Substitutions in a nanobody against an Erysipelothrix LytTR regulator

An aspartate on a loop, set between strands that carry a valine and a leucine, was the most distinctive residue of this site. It belonged to the target, a LytTR family transcriptional regulator from Erysipelothrix, whose sequence here may represent a single domain. The binder was a nanobody. All structures were computer models, and every binding outcome was a prediction drawn from them rather than a measurement.

Target sequence: MMRIELHSDLDENEIKEKLKSAEIVSEGDYLLIPKNNRFKVYDTEGLIFINLEDIAYVEAFDKIVTVYTEHKHYVSLIKLYEYEDEADYFIRISKSVVVNKHHIQEIRPSLNMKFKLVVNDTLLEVNRTYYYEFKAHIGI

Starting nanobody: DVQLQASGGGSVQAGGSLRLSCVASQNDLPIKAAGWYRQVPGSQRERVALIKNDETLYAGSVEGRFTISRDNAKNSIYLQMNNLKPEDSAVYYCRALFNGGYWGQGTQVTVSS

Predicted starting complex, target first:
Amino acid sequence: MMRIELHSDLDENEIKEKLKSAEIVSEGDYLLIPKNNRFKVYDTEGLIFINLEDIAYVEAFDKIVTVYTEHKHYVSLIKLYEYEDEADYFIRISKSVVVNKHHIQEIRPSLNMKFKLVVNDTLLEVNRTYYYEFKAHIGI
Amino acid sequence: DVQLQASGGGSVQAGGSLRLSCVASQNDLPIKAAGWYRQVPGSQRERVALIKNDETLYAGSVEGRFTISRDNAKNSIYLQMNNLKPEDSAVYYCRALFNGGYWGQGTQVTVSS
Repeated sequence: MMRIELHSDLDENEIKEKLKSAEIVSEGDYLLIPKNNRFKVYDTEGLIFINLEDIAYVEAFDKIVTVYTEHKHYVSLIKLYEYEDEADYFIRISKSVVVNKHHIQEIRPSLNMKFKLVVNDTLLEVNRTYYYEFKAHIGI
Repeated sequence: DVQLQASGGGSVQAGGSLRLSCVASQNDLPIKAAGWYRQVPGSQRERVALIKNDETLYAGSVEGRFTISRDNAKNSIYLQMNNLKPEDSAVYYCRALFNGGYWGQGTQVTVSS
């Protein structure tokens, strides 16, 4: 029998009724979390809803703002700077890039008050202009 | 459907060199970023090298000995491995990022002392 912890946004009685083969406990082997897919973006098939937390970084290039998740990318409905207001885990690291701090895999100092970041197994750079703001957000 | 074919592995004595190649055979999109990874049985896959445009990053254990490069015209990624050590023995996997990330099947590198 699966021992499942519930996220606080879920109604325990409703979930118990739907998942009768599982035991709902305060300390379990699994955590059930509601899917929050309300952030709007575009892909080739049109308007798509994604989870804001799944965004790893956002890049502005040639007047297009591209949203990158772990496996896919999308066209943004909002401008790059607006991501800084969407959640406190979005950090501006250059004129063209905002990163989700929860998706940073590695941080390395670089010359001239910069950082190299590994995100989605690729490299991003924290420019000199954003160096101290980035350090404060990360707590380093 | 993108396929990455890694090759160039083999057996070599410590101090020797090998050059790994990875070719993307089915996607005409340019490679945005690429990397080499390695794995010994029973361990997690380790990131060895990354490349994006002209920027590179290496694991500390291989820095100064390994060089990652790419040839966009050939859709190819390379790893030059010099001064090889027994602890470099592993299955080496390439990864390429286009619109998503893809893995090669791996090539065995064995370094004998």

With residues numbered sequentially along each chain, that aspartate was the target's D121. In the starting complex, the nanobody's framework residue Y37 hydrogen-bonded to it, while R47 of the framework and R95 of CDR3 formed salt bridges with it. R47 also paired with the target's E106. The nanobody's CDR2 lay along the neighboring strands, with L50 against the target's V118 and D121, K52 against L123, and L57 against R108 and L123. The backbones of its T56 and Y58 hydrogen-bonded to the target's K116 and R108, respectively.

Each round made substitutions in the baseline, meaning the best design up to that point, and compared the variant with it.

Round 1 made E55L in CDR2, and the variant scored above the starting design. The glutamate had formed a salt bridge with the target's K116, but it also sat near the negative charge of E125. Leucine gave up the bridge and packed against the target's L123 and E125, while the nanobody's Y37 lost its hydrogen bond to D121. Relief of charge repulsion and new nonpolar contact probably outweighed these losses, a reminder to judge a salt bridge together with its neighbors. E55L entered the baseline.

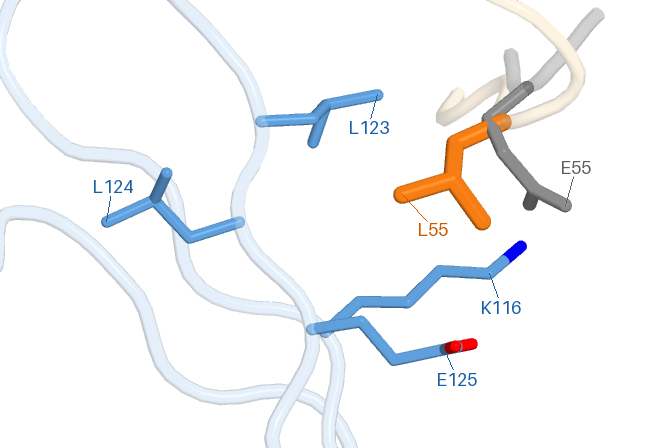
E55L is shown near K116, L123, L124 and E125, with the old side chain in gray, the new one in orange and the target's residues in blue. Dashes in these pictures mark polar contacts in a single prediction; the description keeps to bonds found in a majority of the models.

In round 2, A33S+N99D scored above the baseline. In CDR1, A33 had only grazed the target's T122, whereas serine added a hydroxyl group with little extra bulk and hydrogen-bonded to it. In CDR3, N99 had both hydrogen-bonded to and rested against the target's H73, and aspartate kept only the packing. The new bond to T122 was a plausible source of the gain, although neither substitution was tested alone. Both were carried forward.

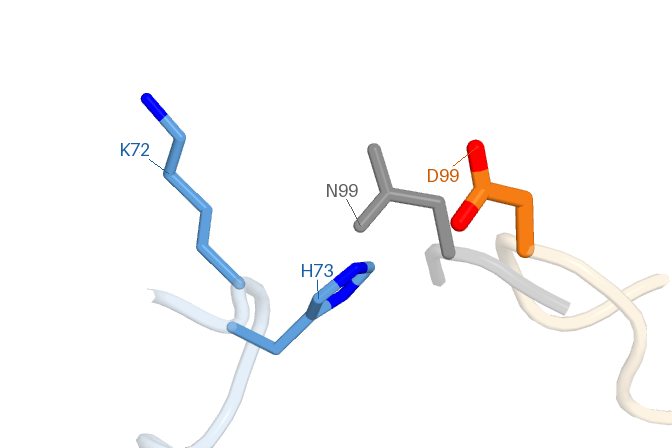
N99D is shown beside the target's K72 and H73.

Round 3 tried K52Y+T56R, both in CDR2, and scored far below the baseline. Like the lysine before it, Y52 packed against the target's L123, and it added a hydrogen bond to E59. R56 preserved the backbone bond to the target's K116, and the nanobody's D99 gained a bond to the backbone of H73. These contacts did not explain the drop. Removing a positive charge near the acidic E59, or adding one near the basic K116, might have contributed. The pair was discarded.

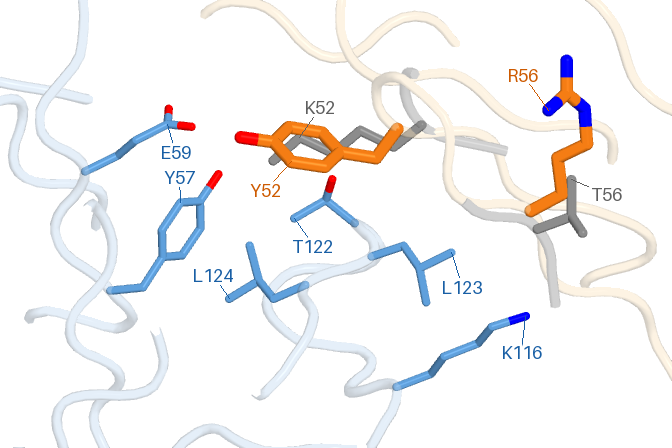
K52Y+T56R is shown with the target's Y57, E59, K116 and L123.

With K32L+L55Q, round 4 came in below the baseline. K32 in CDR1 had made faint contact with the target's Y68, and leucine found no lasting partner. At position 55, firm packing on the target's L123 and E125 gave way to a glutamine that only brushed those residues and K116. The nanobody's K52 gained a hydrogen bond to the backbone of L123. A polar amide may have suited this patch less well than leucine, though K32L could have shared the cost. Neither was kept.

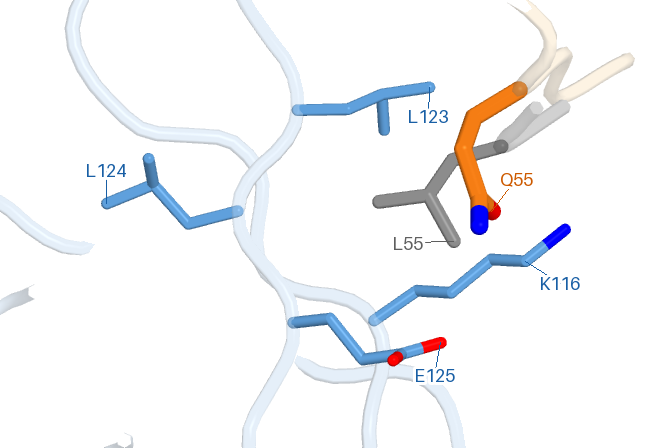
L55Q is shown among the target's K116, L123, L124 and E125.

Round 5 made the single CDR3 substitution G100R, which scored below the baseline. Glycine had no stable contact with the target, and arginine reached H71 only lightly. Elsewhere, the backbone of the nanobody's D99 gained a hydrogen bond to the target's H73, while R95 lost its salt bridge with D121. Replacing a flexible glycine with a long, charged residue may have unsettled the loop for little return. The baseline stayed as it was.

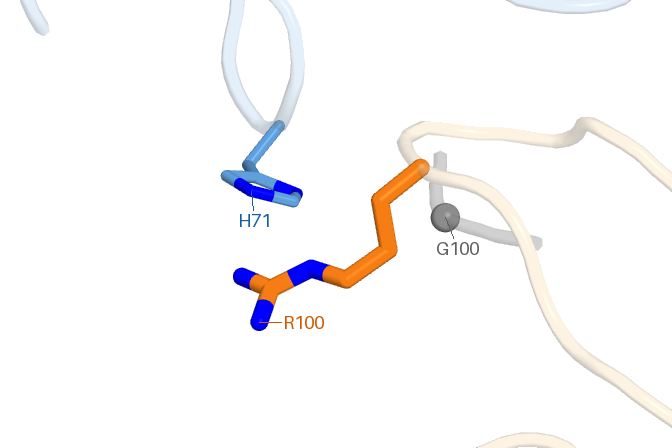
G100R is shown near the target's H71.

L50N+T56H, the CDR2 pair of round 6, scored far below the baseline. L50 had nestled against the target's V118, D121 and L123, and T56 had supplied a backbone bond to K116. The variant could not be placed reliably on the target, so its contacts were unknown. A polar asparagine would be expected to fit poorly between valine and leucine side chains, but the histidine might also have mattered. Both were dropped.

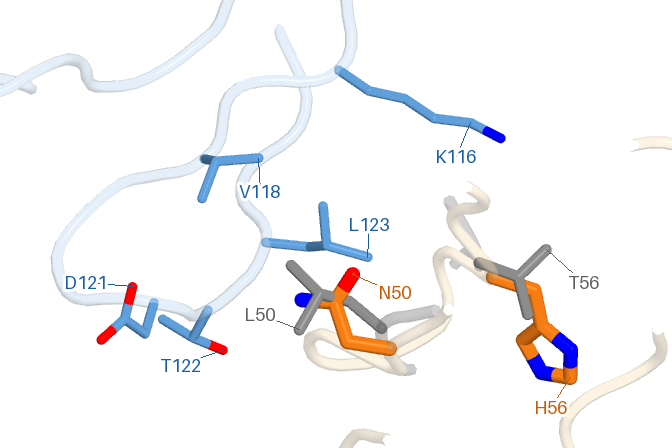
L50N+T56H is overlaid on the earlier design's pose, near the target's K116, V118, D121 and L123.

Round 7 introduced L55F+D99F and fell far below the baseline. The nanobody's L55 had packed on the target's L123 and E125, and its D99 on H73. With phenylalanine at both positions, the model gave no trustworthy arrangement of the complex. A large, rigid ring may have been hard to accommodate at either place, and the pair was set aside.

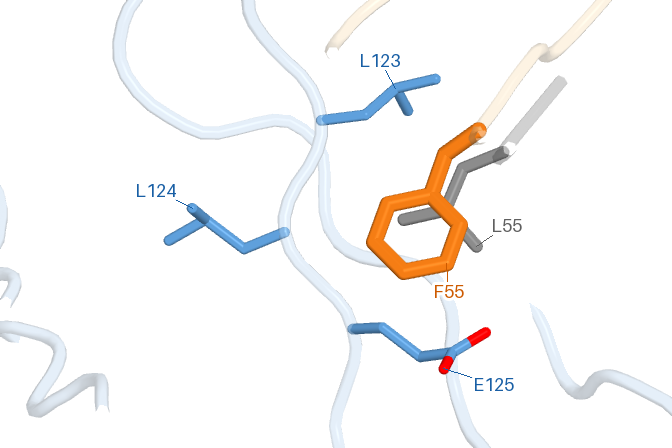
L55F is shown beside the target's L123, L124 and E125.

In round 8, G100R+G101D scored above the baseline. Neither CDR3 position held a persistent contact with the target, before or after. The differences appeared around the target's D121, where the nanobody's Y37 regained its hydrogen bond and packing, and R95 exchanged its salt bridge for a hydrogen bond to the backbone. Since G100R alone had scored below the same baseline, adding G101D made the difference, at least in the presence of R100. The aspartate may have balanced the arginine's charge or altered the loop's shape. The bridge from R95 was lost in both variants, so its loss alone could not explain round 5. Both substitutions joined the baseline.

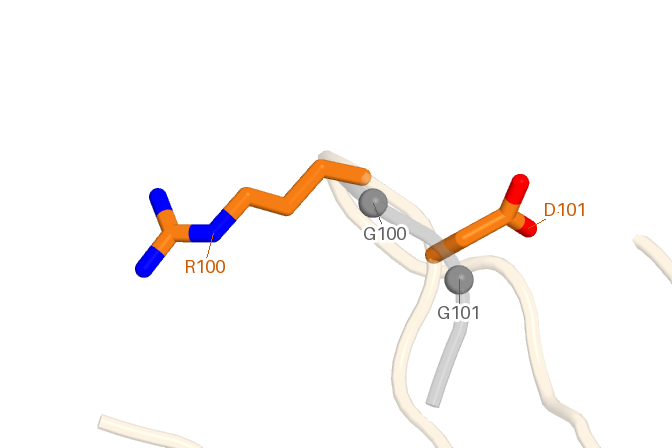
G100R+G101D is shown, with no target residue close enough to be drawn.

Round 9 combined K32I in CDR1 with F98Q in CDR3, and the result scored above the baseline. Lysine had skimmed the target's Y68, and isoleucine lightly touched both Y68 and H73. F98 had lacked a consistent partner, while glutamine just reached H73. Farther away, the nanobody's L55 extended its packing to the target's L124, and its E63 lost a salt bridge with R108. Such light new contacts offered no clear explanation, though the gain might reflect a small adjustment in how the nanobody sat. Both substitutions were retained.

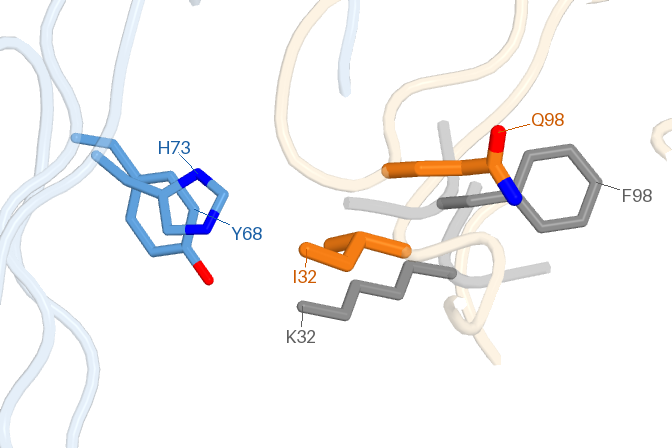
K32I+F98Q is shown with the target's Y68 and H73.

For round 10, L55V+R95Y scored below the baseline. The shorter valine in CDR2 left the target's L123, L124 and E125 and packed on K116 instead. In CDR3, tyrosine still lay against the target's D121, but hydrogen-bonded to the backbone of N120 rather than that of D121. New packing also appeared from the nanobody's R47, L57 and L97 to the target's V118, K116 and Y68, respectively. These additions evidently did not compensate, perhaps because the leucine's reach or the positive charge beside D121 was worth more. The variant was not adopted.

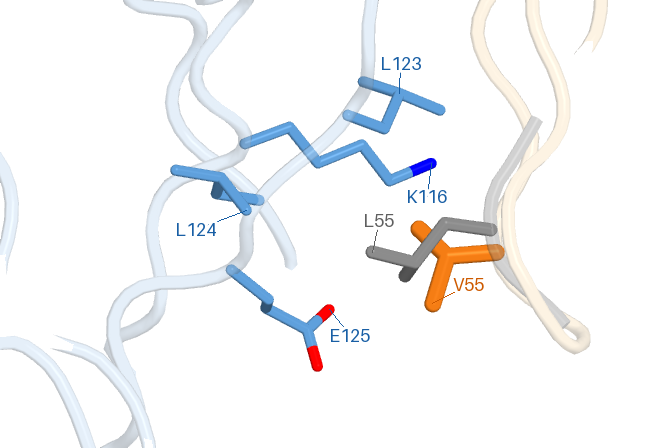
L55V is shown near the target's K116, L123, L124 and E125.

Round 11 paired K52G+L55I in CDR2 and landed far below the baseline. By this stage K52 formed a salt bridge with the target's E59 and laid its long chain against L123. Glycine lost the bridge and kept only a trace of contact with L123. I55 still packed on the target's L123 and E125 but missed L124, and the nanobody's R95 gained a bond to the backbone of N120. Losing both roles of the lysine was a plausible cause, although the isoleucine could not be cleared. Neither went forward.

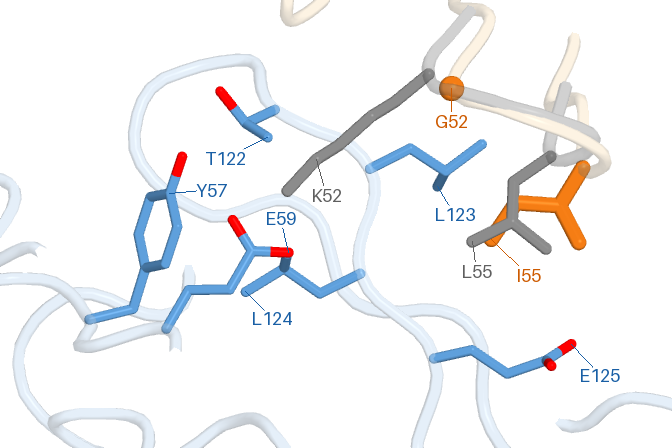
K52G+L55I is shown with the target's E59, L123, L124 and E125.

The variant of round 12, L55I+R95H, also scored far below the baseline. I55 packed against the target's K116, L123 and E125, again without L124. Histidine, shorter than arginine and usually uncharged, lost the bond to the backbone of D121 and scarcely reached that residue. Weaker contact with D121 could account for the drop. However, L55I was common to this round and the preceding one, so its branching close to the backbone might have contributed to both. The baseline was unchanged.

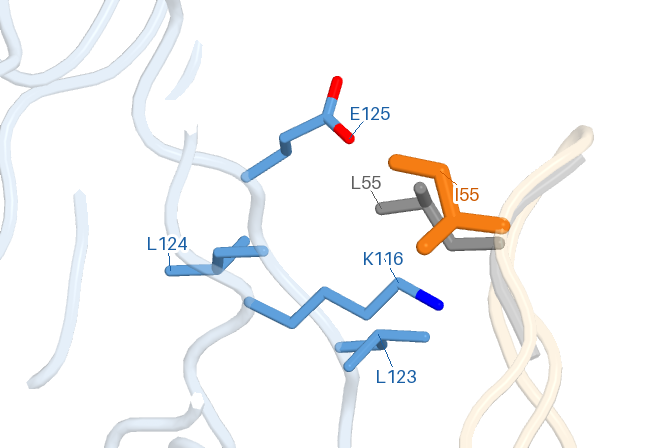
L55I is shown among the target's K116, L123, L124 and E125.

Round 13 tested L50G+Y58E in CDR2, which scored far below the baseline. Glycine abandoned the leucine's packing on the target's V118 and D121 and only grazed L123. E58 lost the backbone hydrogen bond to the target's R108 and formed no salt bridge with it, despite their opposite charges. The nanobody's I32 settled against the target's Y68, and its K52 against Y57 and T122, but R95 lost its bond to the backbone of D121. Removing the leucine probably left a gap in the middle of the interface, with the lost bonds adding to the cost. The pair was rejected.

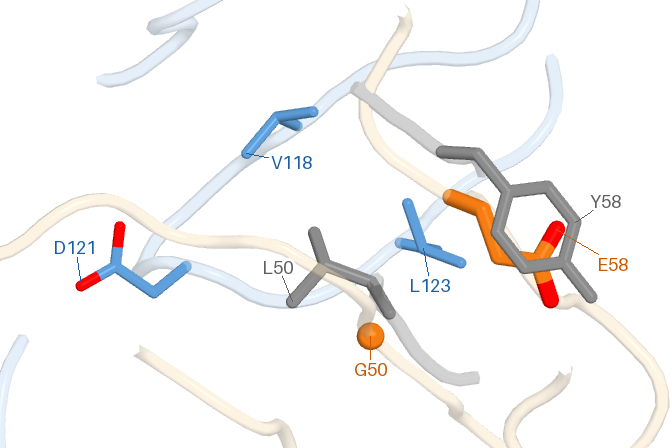
L50G+Y58E is shown with the target's V118, D121 and L123.

I51V+L57F followed in round 14 and scored far below the baseline. Within CDR2, I51 had been in marginal contact with the target's L123, while L57 packed against both R108 and L123. No dependable binding pose emerged for the variant. Phenylalanine might have crowded the space that leucine filled, or the smaller valine might have changed the loop's support. Neither was kept.

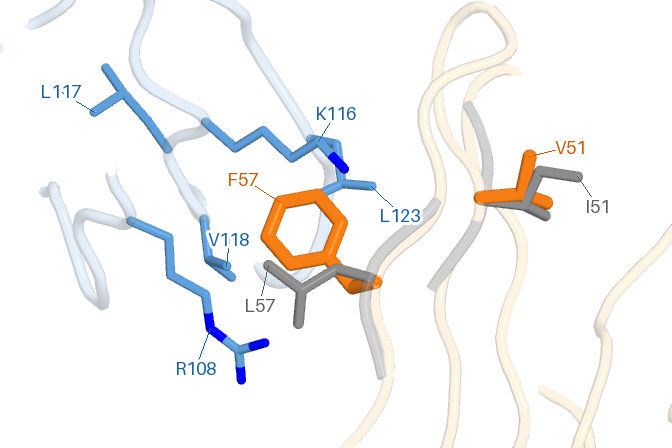
I51V+L57F is overlaid on the earlier design's pose, near the target's R108, K116, V118 and L123.

In round 15, S33M+K52D scored far below the baseline. The nanobody's S33 had hydrogen-bonded to the target's T122, and its K52 had engaged E59 and L123. The variant's position on the target was too uncertain for contacts to be read. On chemical grounds, methionine lacked the serine's hydroxyl and needed more room, while aspartate would bring a negative charge toward E59. Either could have hurt, and both were discarded.

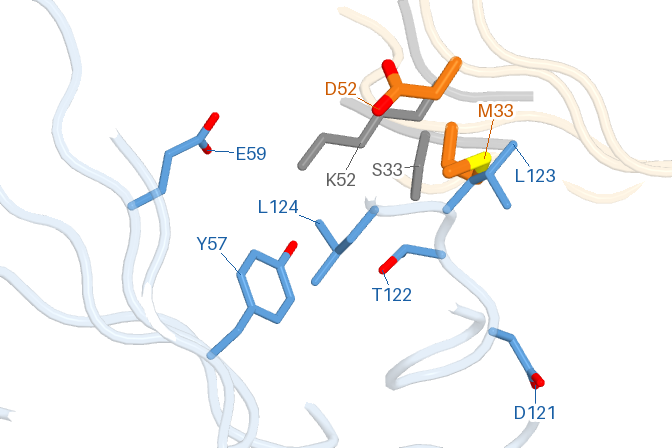
S33M+K52D is shown with the target's Y57, E59, T122 and L123.

Round 16 made L50E+L55Q, and this design scored far below the baseline. Between them, the two CDR2 leucines had covered the target's V118, D121, L123, L124 and E125. Their polar replacements yielded no credible pose. Glutamate at position 50 would put a charge against nonpolar side chains and close to the acidic D121, which may explain why the drop was larger than with L55Q in round 4. The leucines stayed.

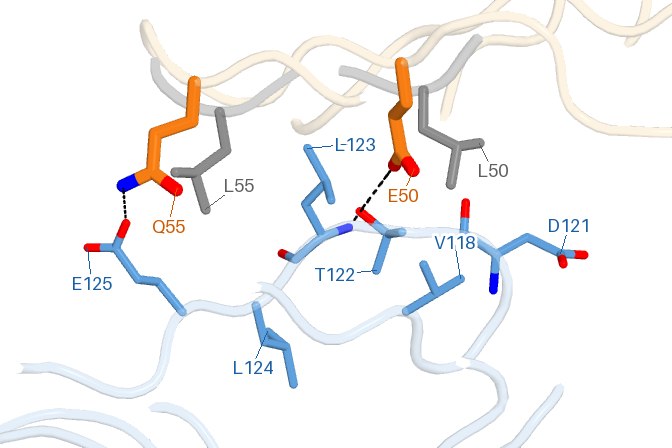
L50E+L55Q is shown with the target's V118, D121, L123, L124 and E125.

Round 17 brought together K52D+L57F and scored far below the baseline. The nanobody's K52 had bridged to the target's E59, its L57 had rested against R108, and both had packed on L123. Once again the model could not settle on a placement. Each substitution had appeared before in a pair that fared similarly, which cast suspicion on both without isolating either. The baseline was retained.

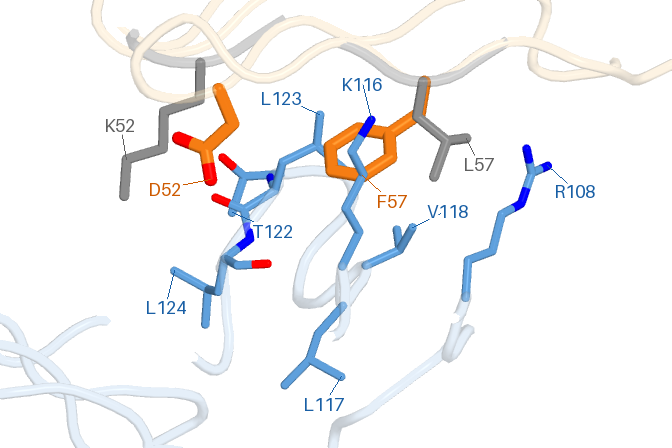
K52D+L57F is overlaid on the earlier design's pose, near the target's R108, K116, T122 and L123.

The best design overall was the one from round 9, carrying K32I+A33S+E55L+F98Q+N99D+G100R+G101D. It scored far above the starting nanobody in predicted binding, and its interface was modeled with confidence.

Final nanobody: DVQLQASGGGSVQAGGSLRLSCVASQNDLPIISAGWYRQVPGSQRERVALIKNDLTLYAGSVEGRFTISRDNAKNSIYLQMNNLKPEDSAVYYCRALQDRDYWGQGTQVTVSS

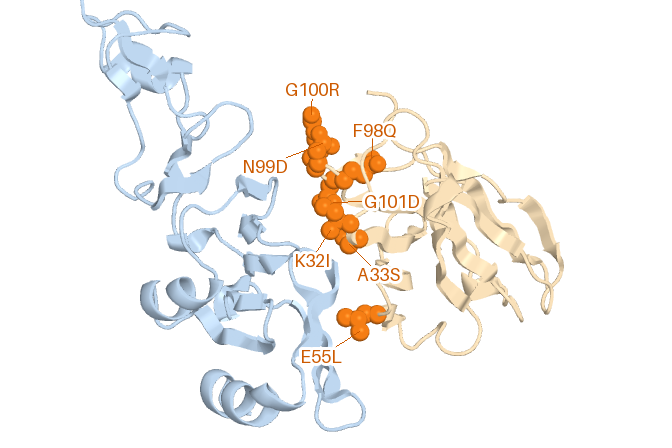
The whole final complex is shown with the target in pale blue, the nanobody in pale orange and the side chains that differ from the start as orange spheres.

Taken together, the predictions favored a binder that covered the target's V118 and L123 with medium-sized nonpolar side chains. Leucines at nanobody positions 50, 55 and 57 did this, with L55 extending to the target's L124 and E125. Around the target's D121, the favored design used the nanobody's Y37, R47 and R95 to supply hydrogen bonds and positive charge. Its K52 offered both a charge for the target's E59 and a long chain for L123, its small S33 bonded to T122, and the backbones of its T56 and Y58 held K116 and R108. At nanobody positions 100 and 101, which made no stable contact with the target, arginine was favored only alongside aspartate.

The predictions disfavored acidic residues at nanobody positions 50, 52 and 55, each of which faced an acidic residue on the target. They also went against variants that replaced the CDR2 leucines with polar, smaller or aromatic residues, exchanged L55 for isoleucine, or gave up K52 or R95. Most of those warnings came from paired substitutions, so they applied more firmly to the combinations than to any one residue.